Side-chain swaps in an antibody Fv against a Chloroflexota nucleotidyltransferase domain protein

The target is a polymerase beta nucleotidyltransferase domain-containing protein from Chloroflexota, and the sequence used here may be one domain of it.

Target sequence: MPFRFILTPMNQQRHAQLKKALDQIFHVLITQYQPEKIILFGSMATGNVTEWSDLDLVIIKETSLPFLQRLKQIALLCLAPVSVNYFIYTPQEFEQMVAERHHFICNEVLAKGKVLYERQPAPAVA

The site joins two stretches of the target: a helix near the N-terminus with the loop after it, and a strand near the C-terminus that runs out into a proline-rich tail. The binder is an antibody Fv of 226 residues.

Starting design: VH: QVQLVQSGAEVKKPGASVKVSCKAFGYTFTRYFIHWVRQAPGQGLEWVGWIVPLVGYENYAQKFQGRVTMTRDTSISTAYMELSRLRSDDTAVYYCARTATSRAAFDIWGQGTMVTVSS VL: DIQMTQSPSSVSASVGDRVTIACRASESINNFLNWYQQRPGKAPQLLIYAASKLHSGVPSRFSGSGSGTDFTLTINSLQPEDFATYYCQQWYDLPLTFGGGTKLEIK

A model of the two together, with the target as the first chain:
């Protein structure tokens, strides 16, 4: 923890810019896309933000759309003044990549990422 | 019944801090977001920020950034808002309110906590 | 920030009247608009969400309409308990913002 707050003024400005963008994107996703899960990864998750850092997001969503159509949908839905790398998977696709120990998923997303949102199942029938 | 119950009124001097609690009853605390909204005497409503109780992710209105901290304790279904370096214009009733992610509307409000800042 | 402008700031009316309250957003917010009622000394209560949908338990004399930038709350056949302050609120963009309120008073 000691060094993630030692940023140059420019890196501090970038961190603030990315956080503002992240908060807006999160709001749009929750209210308009309604995914199953959102995971932040990359420099914003680790705290190693530089002036060139982007936002990196994994979004888990039930959908029948092909991957590139998911990207187009999200790009039109979420307008941001920063570069955002979106990775939109179905729950089944994500679970399969975890089971197969996919390098990107295990080492960058799960090991270094932070879950920002996870849909909880409906309350049990009581 | 579903309700949010807040801590009692506070009187503070400028420069102090206040921490308001908001305890949830009658629903699964981690399925909803908790927002904080304030209302100065005779004035309208102002959004302060929100927290996702399950994971602790928070967002604050820019006006409060650096002075507000929102936290929660899921084991007792309670959210907290702490506002530091209080000024006289922070005098207001502070409400907690929840939103369901599928509706994005404040469907349950706490009773409010009056915070008075005076020398 | 999206600014929400309510008009009028106050209105006097009699029981049985039809009252219309306007809310204007500084930019398009689609239908991401809610209406709240606040009685003196009480917390706000949700009336309408998504511009036109009645919250559970709200009497049918309340209705909401509009999309984009111009929205209206209508109260048909005003009742004594309807004398309160009404707020619109957008949730299209952060920060969440409220209108300045419309105080409905008995004439």
């Amino acid at each position: 923890m000691p060094f993630r707050f030692i940023l140059t003024p420019m890196n501090q400005q970038r961190h603030a810019q990315l956080k503002k963008a992240l908060d807006q994107i999160f709001h749009v996703l929750i209210t308009q896309y309604q995914p199953e899960k959102i995971i932040l990864f990359g420099s914003m998750a680790t705290g190693n933000v530089t002036e060139w850092s982007d936002l990196d997001l994994v979004i888990i969503k039930e959908t029948s759309l092909p991957f590139l159509q998911r990207l187009k949908q999200i790009a039109l839905l979420c307008l941001a003044p920063v570069s955002v790398n979106y990775f939109i998977y179905t729950p089944q696709e994500f679970e399969q990549m975890v089971a197969e120990r996919h390098h990107f998923i295990c080492n960058e997303v799960l090991a270094k990422g932070k879950v920002l949102y996870e849909r909880q199942p409906a309350p049990a029938v009581a | 019944q579903v309700q949010l119950v807040q801590s009692g009124a506070e009187v503070k001097k400028p420069g102090a801090s206040v921490k308001v609690s908001c305890k949830a009853f009658g629903y699964t605390f981690t399925r909803y977001f908790i927002h904080w909204v304030r209302q100065a005497p005779g004035q309208g409503l102002e959004w302060v920020g929100w927290i996702v109780p399950l994971v602790g992710y928070e967002n604050y209105a820019q006006k409060f950034q650096g002075r507000v901290t929102m936290t929660r304790d899921t084991s007792i279904s309670t959210a907290y808002m702490e506002l530091s370096r209080l000024r006289s214009d922070d005098t207001a009733v502070y409400y907690c309110a929840r939103t369901a992610t599928s509706r994005a509307a404040f469907d349950i409000w706490g009773q409010g906590t009056m915070v008075t800042v005076s020398s | 920030d999206i600014q929400m402008t309510q008009s009028p700031s106050s209105v006097s009316a009699s029981v049985g009247d039809r009252v219309t309250i306007a809310c204007r957003a500084s930019e398009s917010i689609n239908n991401f608009l809610n209406w709240y009622q606040q009685r003196p000394g009480k917390a706000p209560q949700l009336l309408i969400y998504a511009a036109s949908k009645l919250h559970s338990g709200v009497p049918s004399r309340f209705s909401g309409s509009g999309s984009g930038t111009d929205f209206t709350l209508t109260i048909n056949s005003l009742q004594p308990e309807d004398f309160a302050t009404y707020y619109c609120q957008q949730w299209y963009d952060l920060p969440l913002t409220f209108g300045g309120g419309t105080k409905l008073e008995i004439k």

All structures and binding outcomes here are computed predictions, and none has been measured. Numbering is sequential along each chain and follows no antibody scheme. Binder residues are marked heavy or light. Each mutant is made from, and compared with, the best design so far, called the baseline.

In the starting model, heavy Phe33, Trp50, Val52 and Tyr57 gather around target Phe26 on the helix. Heavy Val55 and Thr101 lie against the strand, and heavy Thr30, Arg31 and Leu54 meet the tail at target Gln120. Light Phe32, Trp91 and Leu94 follow the helix between target Asp23 and Gln32.

Heavy Trp50→Leu yields a mutant predicted to grip the target far less firmly than the baseline. The tryptophan, in CDR-H2, rests against target Phe26. With leucine the complex cannot be modelled reliably, so there are no new contacts to read. The smaller side chain may leave a gap beside the target's ring.

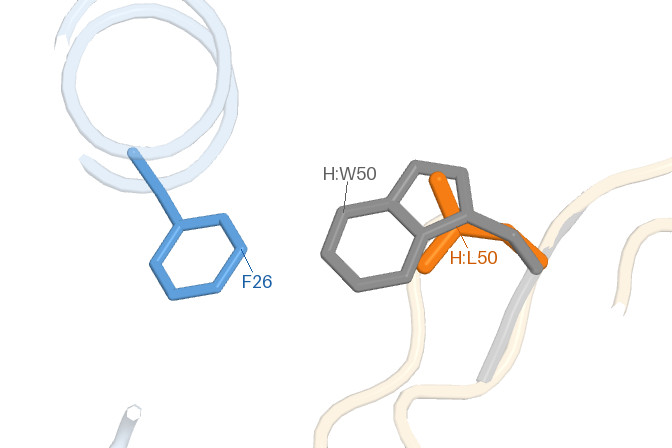
Heavy Trp50→Leu is overlaid on the baseline pose beside target Phe26, with the old side chain gray, the new one orange and the target's residues blue. Dashes in these pictures mark polar contacts in a single prediction; the discussion ignores those that don't recur across predictions.

For heavy Val55→Lys, the prediction is that binding is sharply down. This CDR-H2 valine makes a nonpolar contact with target Leu116 on the strand. The mutant has no dependable placement on the target, but a long, charged side chain plausibly suits that surface poorly, especially with target Lys114 nearby.

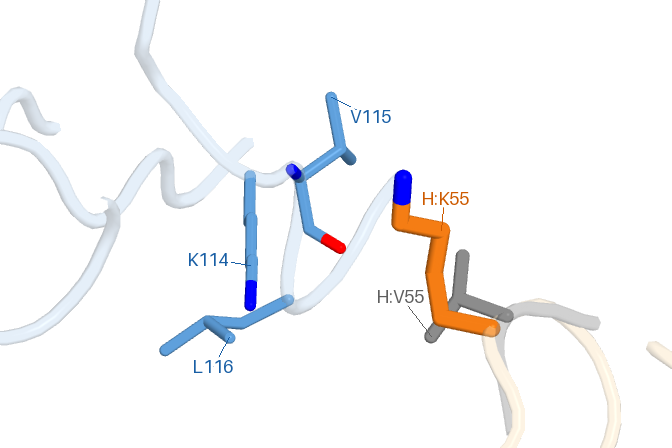
Heavy Val55→Lys is overlaid on the baseline pose with target Lys114, Val115 and Leu116.

After heavy Ser102→Glu, the binder is expected to bind tighter. The serine, in CDR-H3, only grazes target Gln34 in the loop after the helix, whereas glutamate lies against it. Heavy Arg31 also picks up a contact with target Ala122. The longer side chain probably spans a gap that serine cannot, while staying compatible with a polar neighbour. The swap joins the baseline.

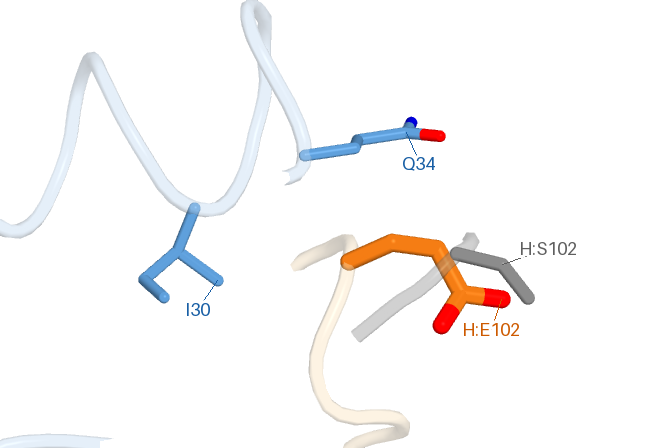
Heavy Ser102→Glu is shown with target Ile30 and Gln34.

The heavy Trp50→Arg mutant has computed binding much stronger than the baseline's. Where tryptophan leans on target Phe26, arginine forms a hydrogen bond to the next residue of the helix, His27. Heavy Asn59 gains a hydrogen bond to target Asp23, while light Leu94 loses its packing against target Gln24. Arginine offers a long, flexible stem and a tip rich in hydrogen bond donors, and the new polar bonds are the likely source of the gain. This swap is carried forward alongside heavy Glu102.

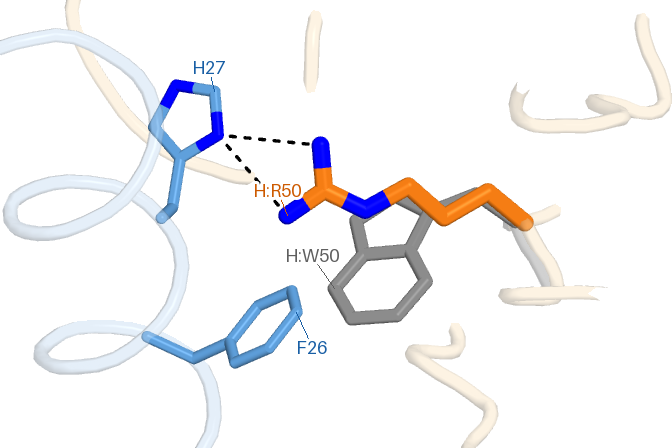
Heavy Trp50→Arg is shown with target Phe26 and His27.

The light Asp93→Gly mutant is predicted to engage the target more strongly than the baseline does. In CDR-L3, the aspartate only brushes target Gln24 and His27, and glycine keeps just a faint contact with His27. These contacts do not explain the gain. Glycine may let the loop relax, or remove a charge that has no good partner. The baseline now carries light Gly93 with heavy Arg50 and Glu102, and in its model the arginine also lies against target Phe26.

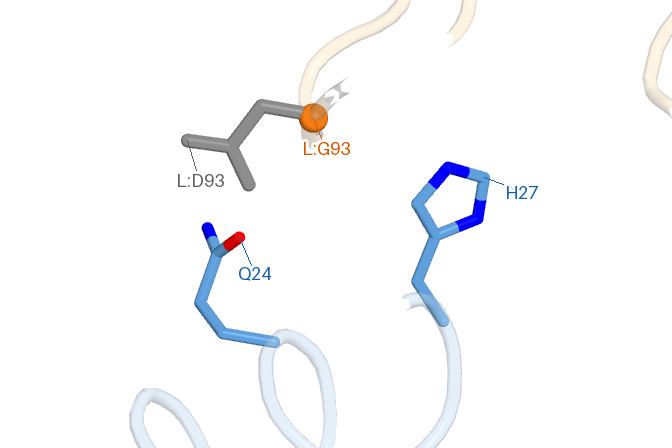
Light Asp93→Gly is shown with target Gln24 and His27.

If we introduce heavy Val52→Leu, the predicted result is looser binding. The CDR-H2 valine sits against target Phe26, but leucine meets target Tyr117 instead. Heavy Phe33 loses its own contact with that tyrosine, and heavy Arg50 comes away from target Phe26. The extra carbon and different branching seem to crowd a closely fitted cluster, even though the side chain stays nonpolar. Valine stays.

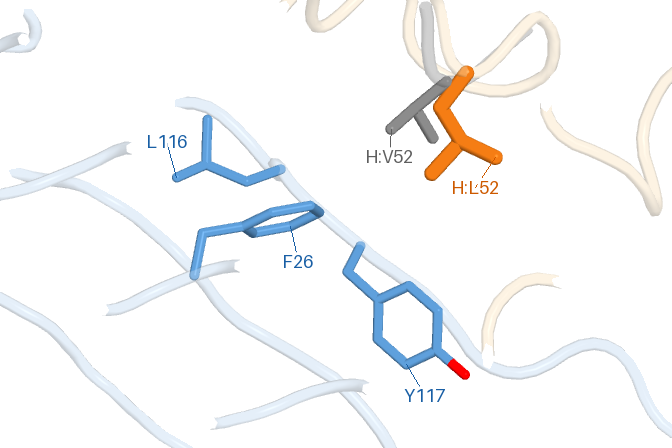
Heavy Val52→Leu is shown with target Phe26, Leu116 and Tyr117.

Heavy Leu54→Asn gives a binder expected to hold the target about as firmly as the baseline. Both side chains rest on target Gln120 from CDR-H2, and asparagine adds a hydrogen bond to the backbone of target Glu118. Meanwhile heavy Arg50 loses its packing with target Phe26. The changes may cancel, or the new bond may merely replace one to water. The swap is not kept.

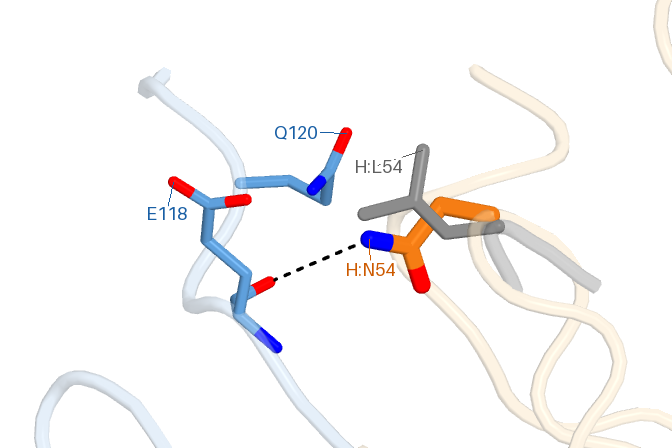
Heavy Leu54→Asn is shown with target Glu118 and Gln120.

For heavy Arg50→Trp, computed binding is down by a wide margin. This swap restores the starting residue while heavy Glu102 and light Gly93 remain. Tryptophan touches target Phe26, as arginine does, but lacks the hydrogen bond to target His27. That suggests covering the phenylalanine is only part of this position's job. The baseline keeps arginine.

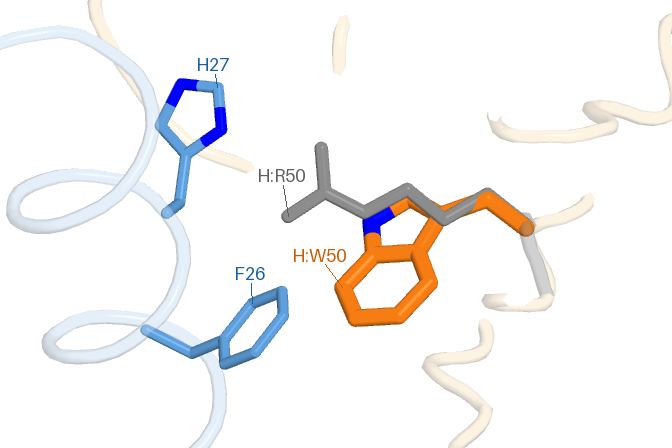
Heavy Arg50→Trp is shown with target Phe26 and His27.

After light Leu94→Ile, the binder is predicted to bind much as before. Either residue in this CDR-L3 position lies against target Asp23 and His27 and uses its backbone to hydrogen bond with target Gln24. Isoleucine adds some packing against that glutamine, to no evident benefit. The two isomers probably serve equally because they have similar bulk and preserve the backbone bond. Leucine is retained.

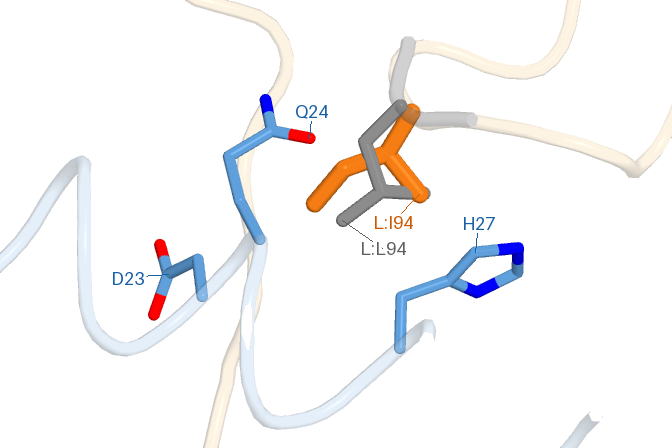
Light Leu94→Ile is shown with target Asp23, Gln24 and His27.

The heavy Glu102→Leu mutant has modelled binding weaker than the baseline's. Leucine still reaches target Gln34, so the contacts alone do not account for the drop. Since glutamate outranks both the short, polar serine and the larger, nonpolar leucine, the position may need reach and polarity together. Its charge could also suit nearby target Arg119, although no salt bridge is seen. Glutamate stays.

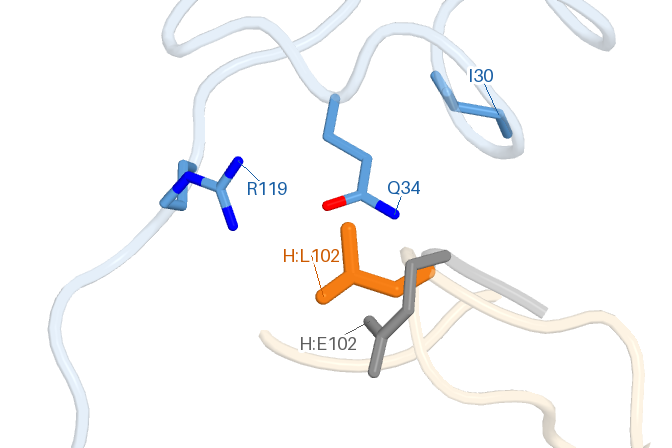
Heavy Glu102→Leu is shown with target Ile30, Gln34 and Arg119.

The heavy Glu58→Lys mutant is predicted to engage the target far less strongly than the baseline does. This CDR-H2 glutamate hydrogen bonds to target Lys19 through its own backbone, which lysine could in principle do too. The mutant's pose is too uncertain to show what changes. One reasonable inference is that reversing the charge near a target lysine turns attraction into repulsion. The swap is set aside.

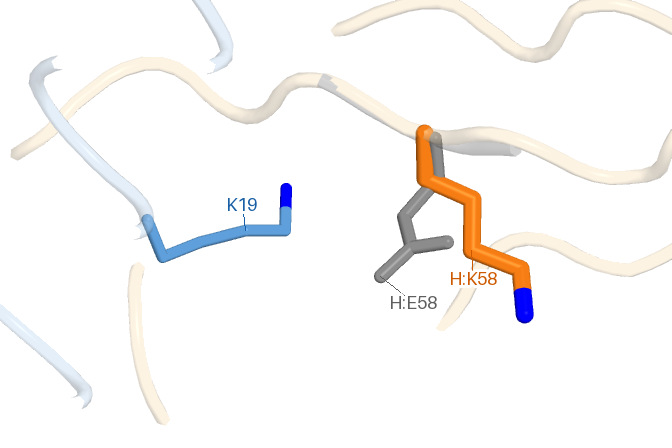
Heavy Glu58→Lys is overlaid on the baseline pose with target Lys19.

If we introduce heavy Thr101→Ala, predicted binding holds roughly steady. In the baseline, this CDR-H3 threonine both touches target Tyr117 and hydrogen bonds to it. Alanine keeps the contact without the bond, and heavy Arg50 loses its packing with target Phe26. The threonine hydroxyl therefore appears to add little. The baseline is unchanged.

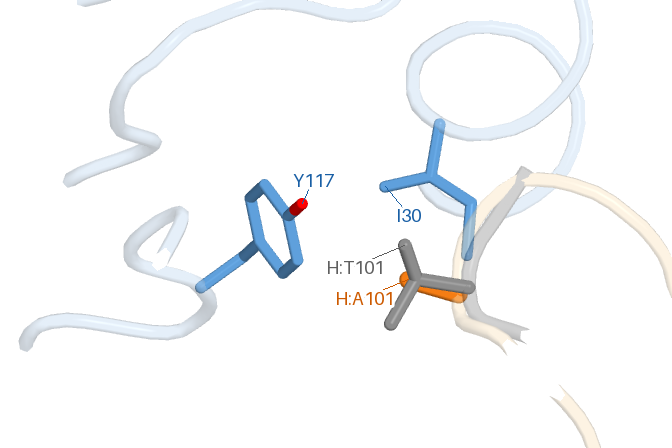
Heavy Thr101→Ala is shown with target Ile30 and Tyr117.

Heavy Tyr57→Arg yields a mutant expected to grip the target much less firmly than the baseline. The CDR-H2 tyrosine bridges both parts of the site, touching target Leu22 and Phe26 on the helix and Leu116 on the strand, while hydrogen bonding to target Asp23. No trustworthy complex emerges with arginine. It probably cannot replace the ring among these nonpolar residues, and it brings a positive charge near target Lys19. Tyrosine is retained.

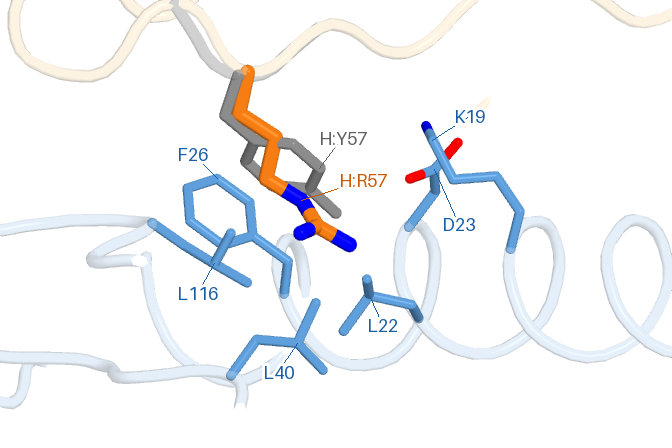
Heavy Tyr57→Arg is overlaid on the baseline pose with target Lys19, Leu22, Asp23, Phe26, Leu40 and Leu116.

For heavy Asn59→His, the prediction is that binding is down. The CDR-H2 asparagine lies against target Asp23 and hydrogen bonds to it, while histidine keeps only the packing. Hydrogen bonds also disappear between heavy Arg50 and target His27, and between heavy Arg31 and the backbone of target Gln120. The bulkier ring may shift the binder enough to disturb polar contacts well beyond its own. Asparagine stays.

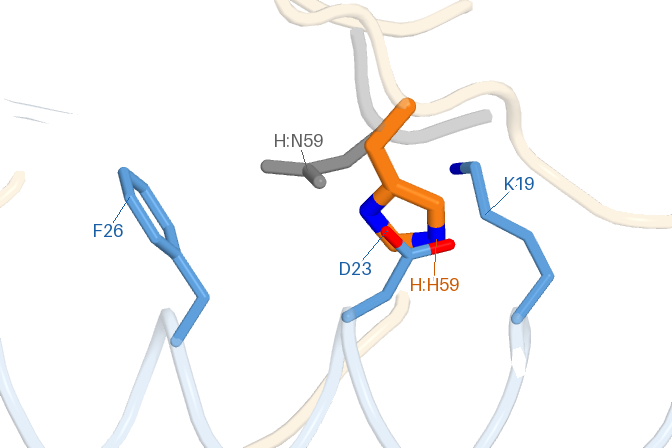
Heavy Asn59→His is shown with target Lys19, Asp23 and Phe26.

After heavy Arg50→Phe, the binder is expected to bind far more loosely. Phenylalanine meets target Phe26, but its ring cannot supply the hydrogen bond to target His27. Heavy Asn59 loses its bond to target Asp23 and heavy Tyr57 its contact with target Leu22, though light Leu94 regains packing against target Gln24. Together with the tryptophan and leucine results, this suggests that nonpolar bulk cannot substitute for arginine's polar tip. The swap is not kept.

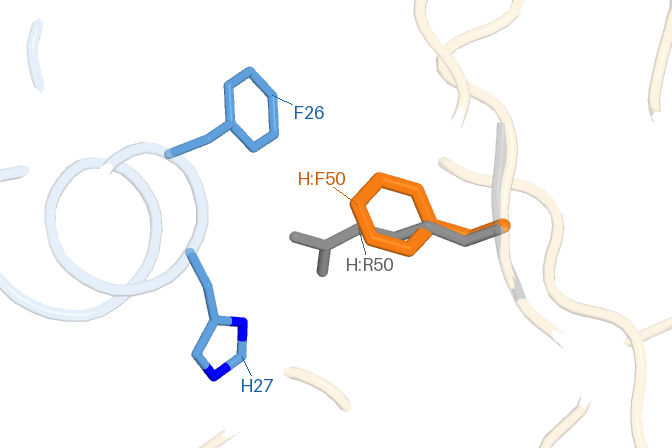
Heavy Arg50→Phe is shown with target Phe26 and His27.

The best design overall carries heavy Trp50→Arg, heavy Ser102→Glu and light Asp93→Gly. It is predicted to bind far better than the starting design, and its interface is modelled with confidence.

Final design: VH: QVQLVQSGAEVKKPGASVKVSCKAFGYTFTRYFIHWVRQAPGQGLEWVGRIVPLVGYENYAQKFQGRVTMTRDTSISTAYMELSRLRSDDTAVYYCARTATERAAFDIWGQGTMVTVSS VL: DIQMTQSPSSVSASVGDRVTIACRASESINNFLNWYQQRPGKAPQLLIYAASKLHSGVPSRFSGSGSGTDFTLTINSLQPEDFATYYCQQWYGLPLTFGGGTKLEIK

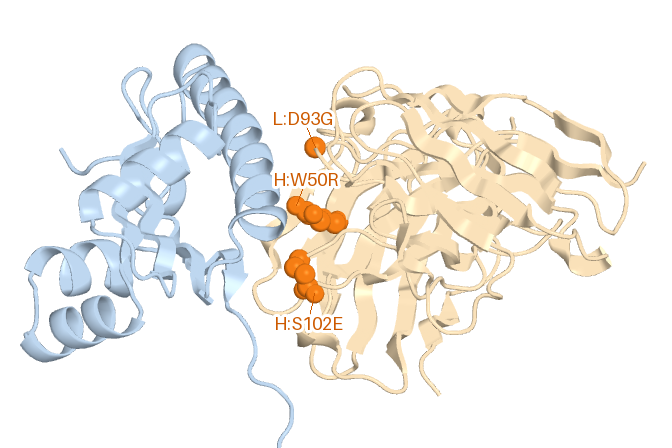
The whole final complex is shown with the target pale blue, the binder pale orange and the side chains that differ from the start as orange spheres.

The predictions favor a binder whose CDR-H2 fits closely around target Phe26 and Leu116 while hydrogen bonding to target Asp23 and His27. That means arginine at heavy 50, a compact valine at heavy 52, a nonpolar valine at heavy 55, the tyrosine ring at heavy 57 and the small amide of asparagine at heavy 59. Around this core, they favor glutamate at heavy 58 and heavy 102, and glycine at light 93. Heavy Thr30, Arg31 and Phe33 and light Phe32 and Trp91 also contact the target, but no mutant tests them. There is some freedom at heavy 54, heavy 101 and light 94, where asparagine, alanine and isoleucine respectively leave predicted binding about level.

The predictions argue against aromatic residues or leucine at heavy 50, extra bulk at heavy 52 or 59, and serine or leucine at heavy 102. Positive charge needs particular care: it is favored at heavy 50, where arginine reaches target His27, but each basic residue tried at heavy 55, 57 or 58 brings a large loss of predicted binding.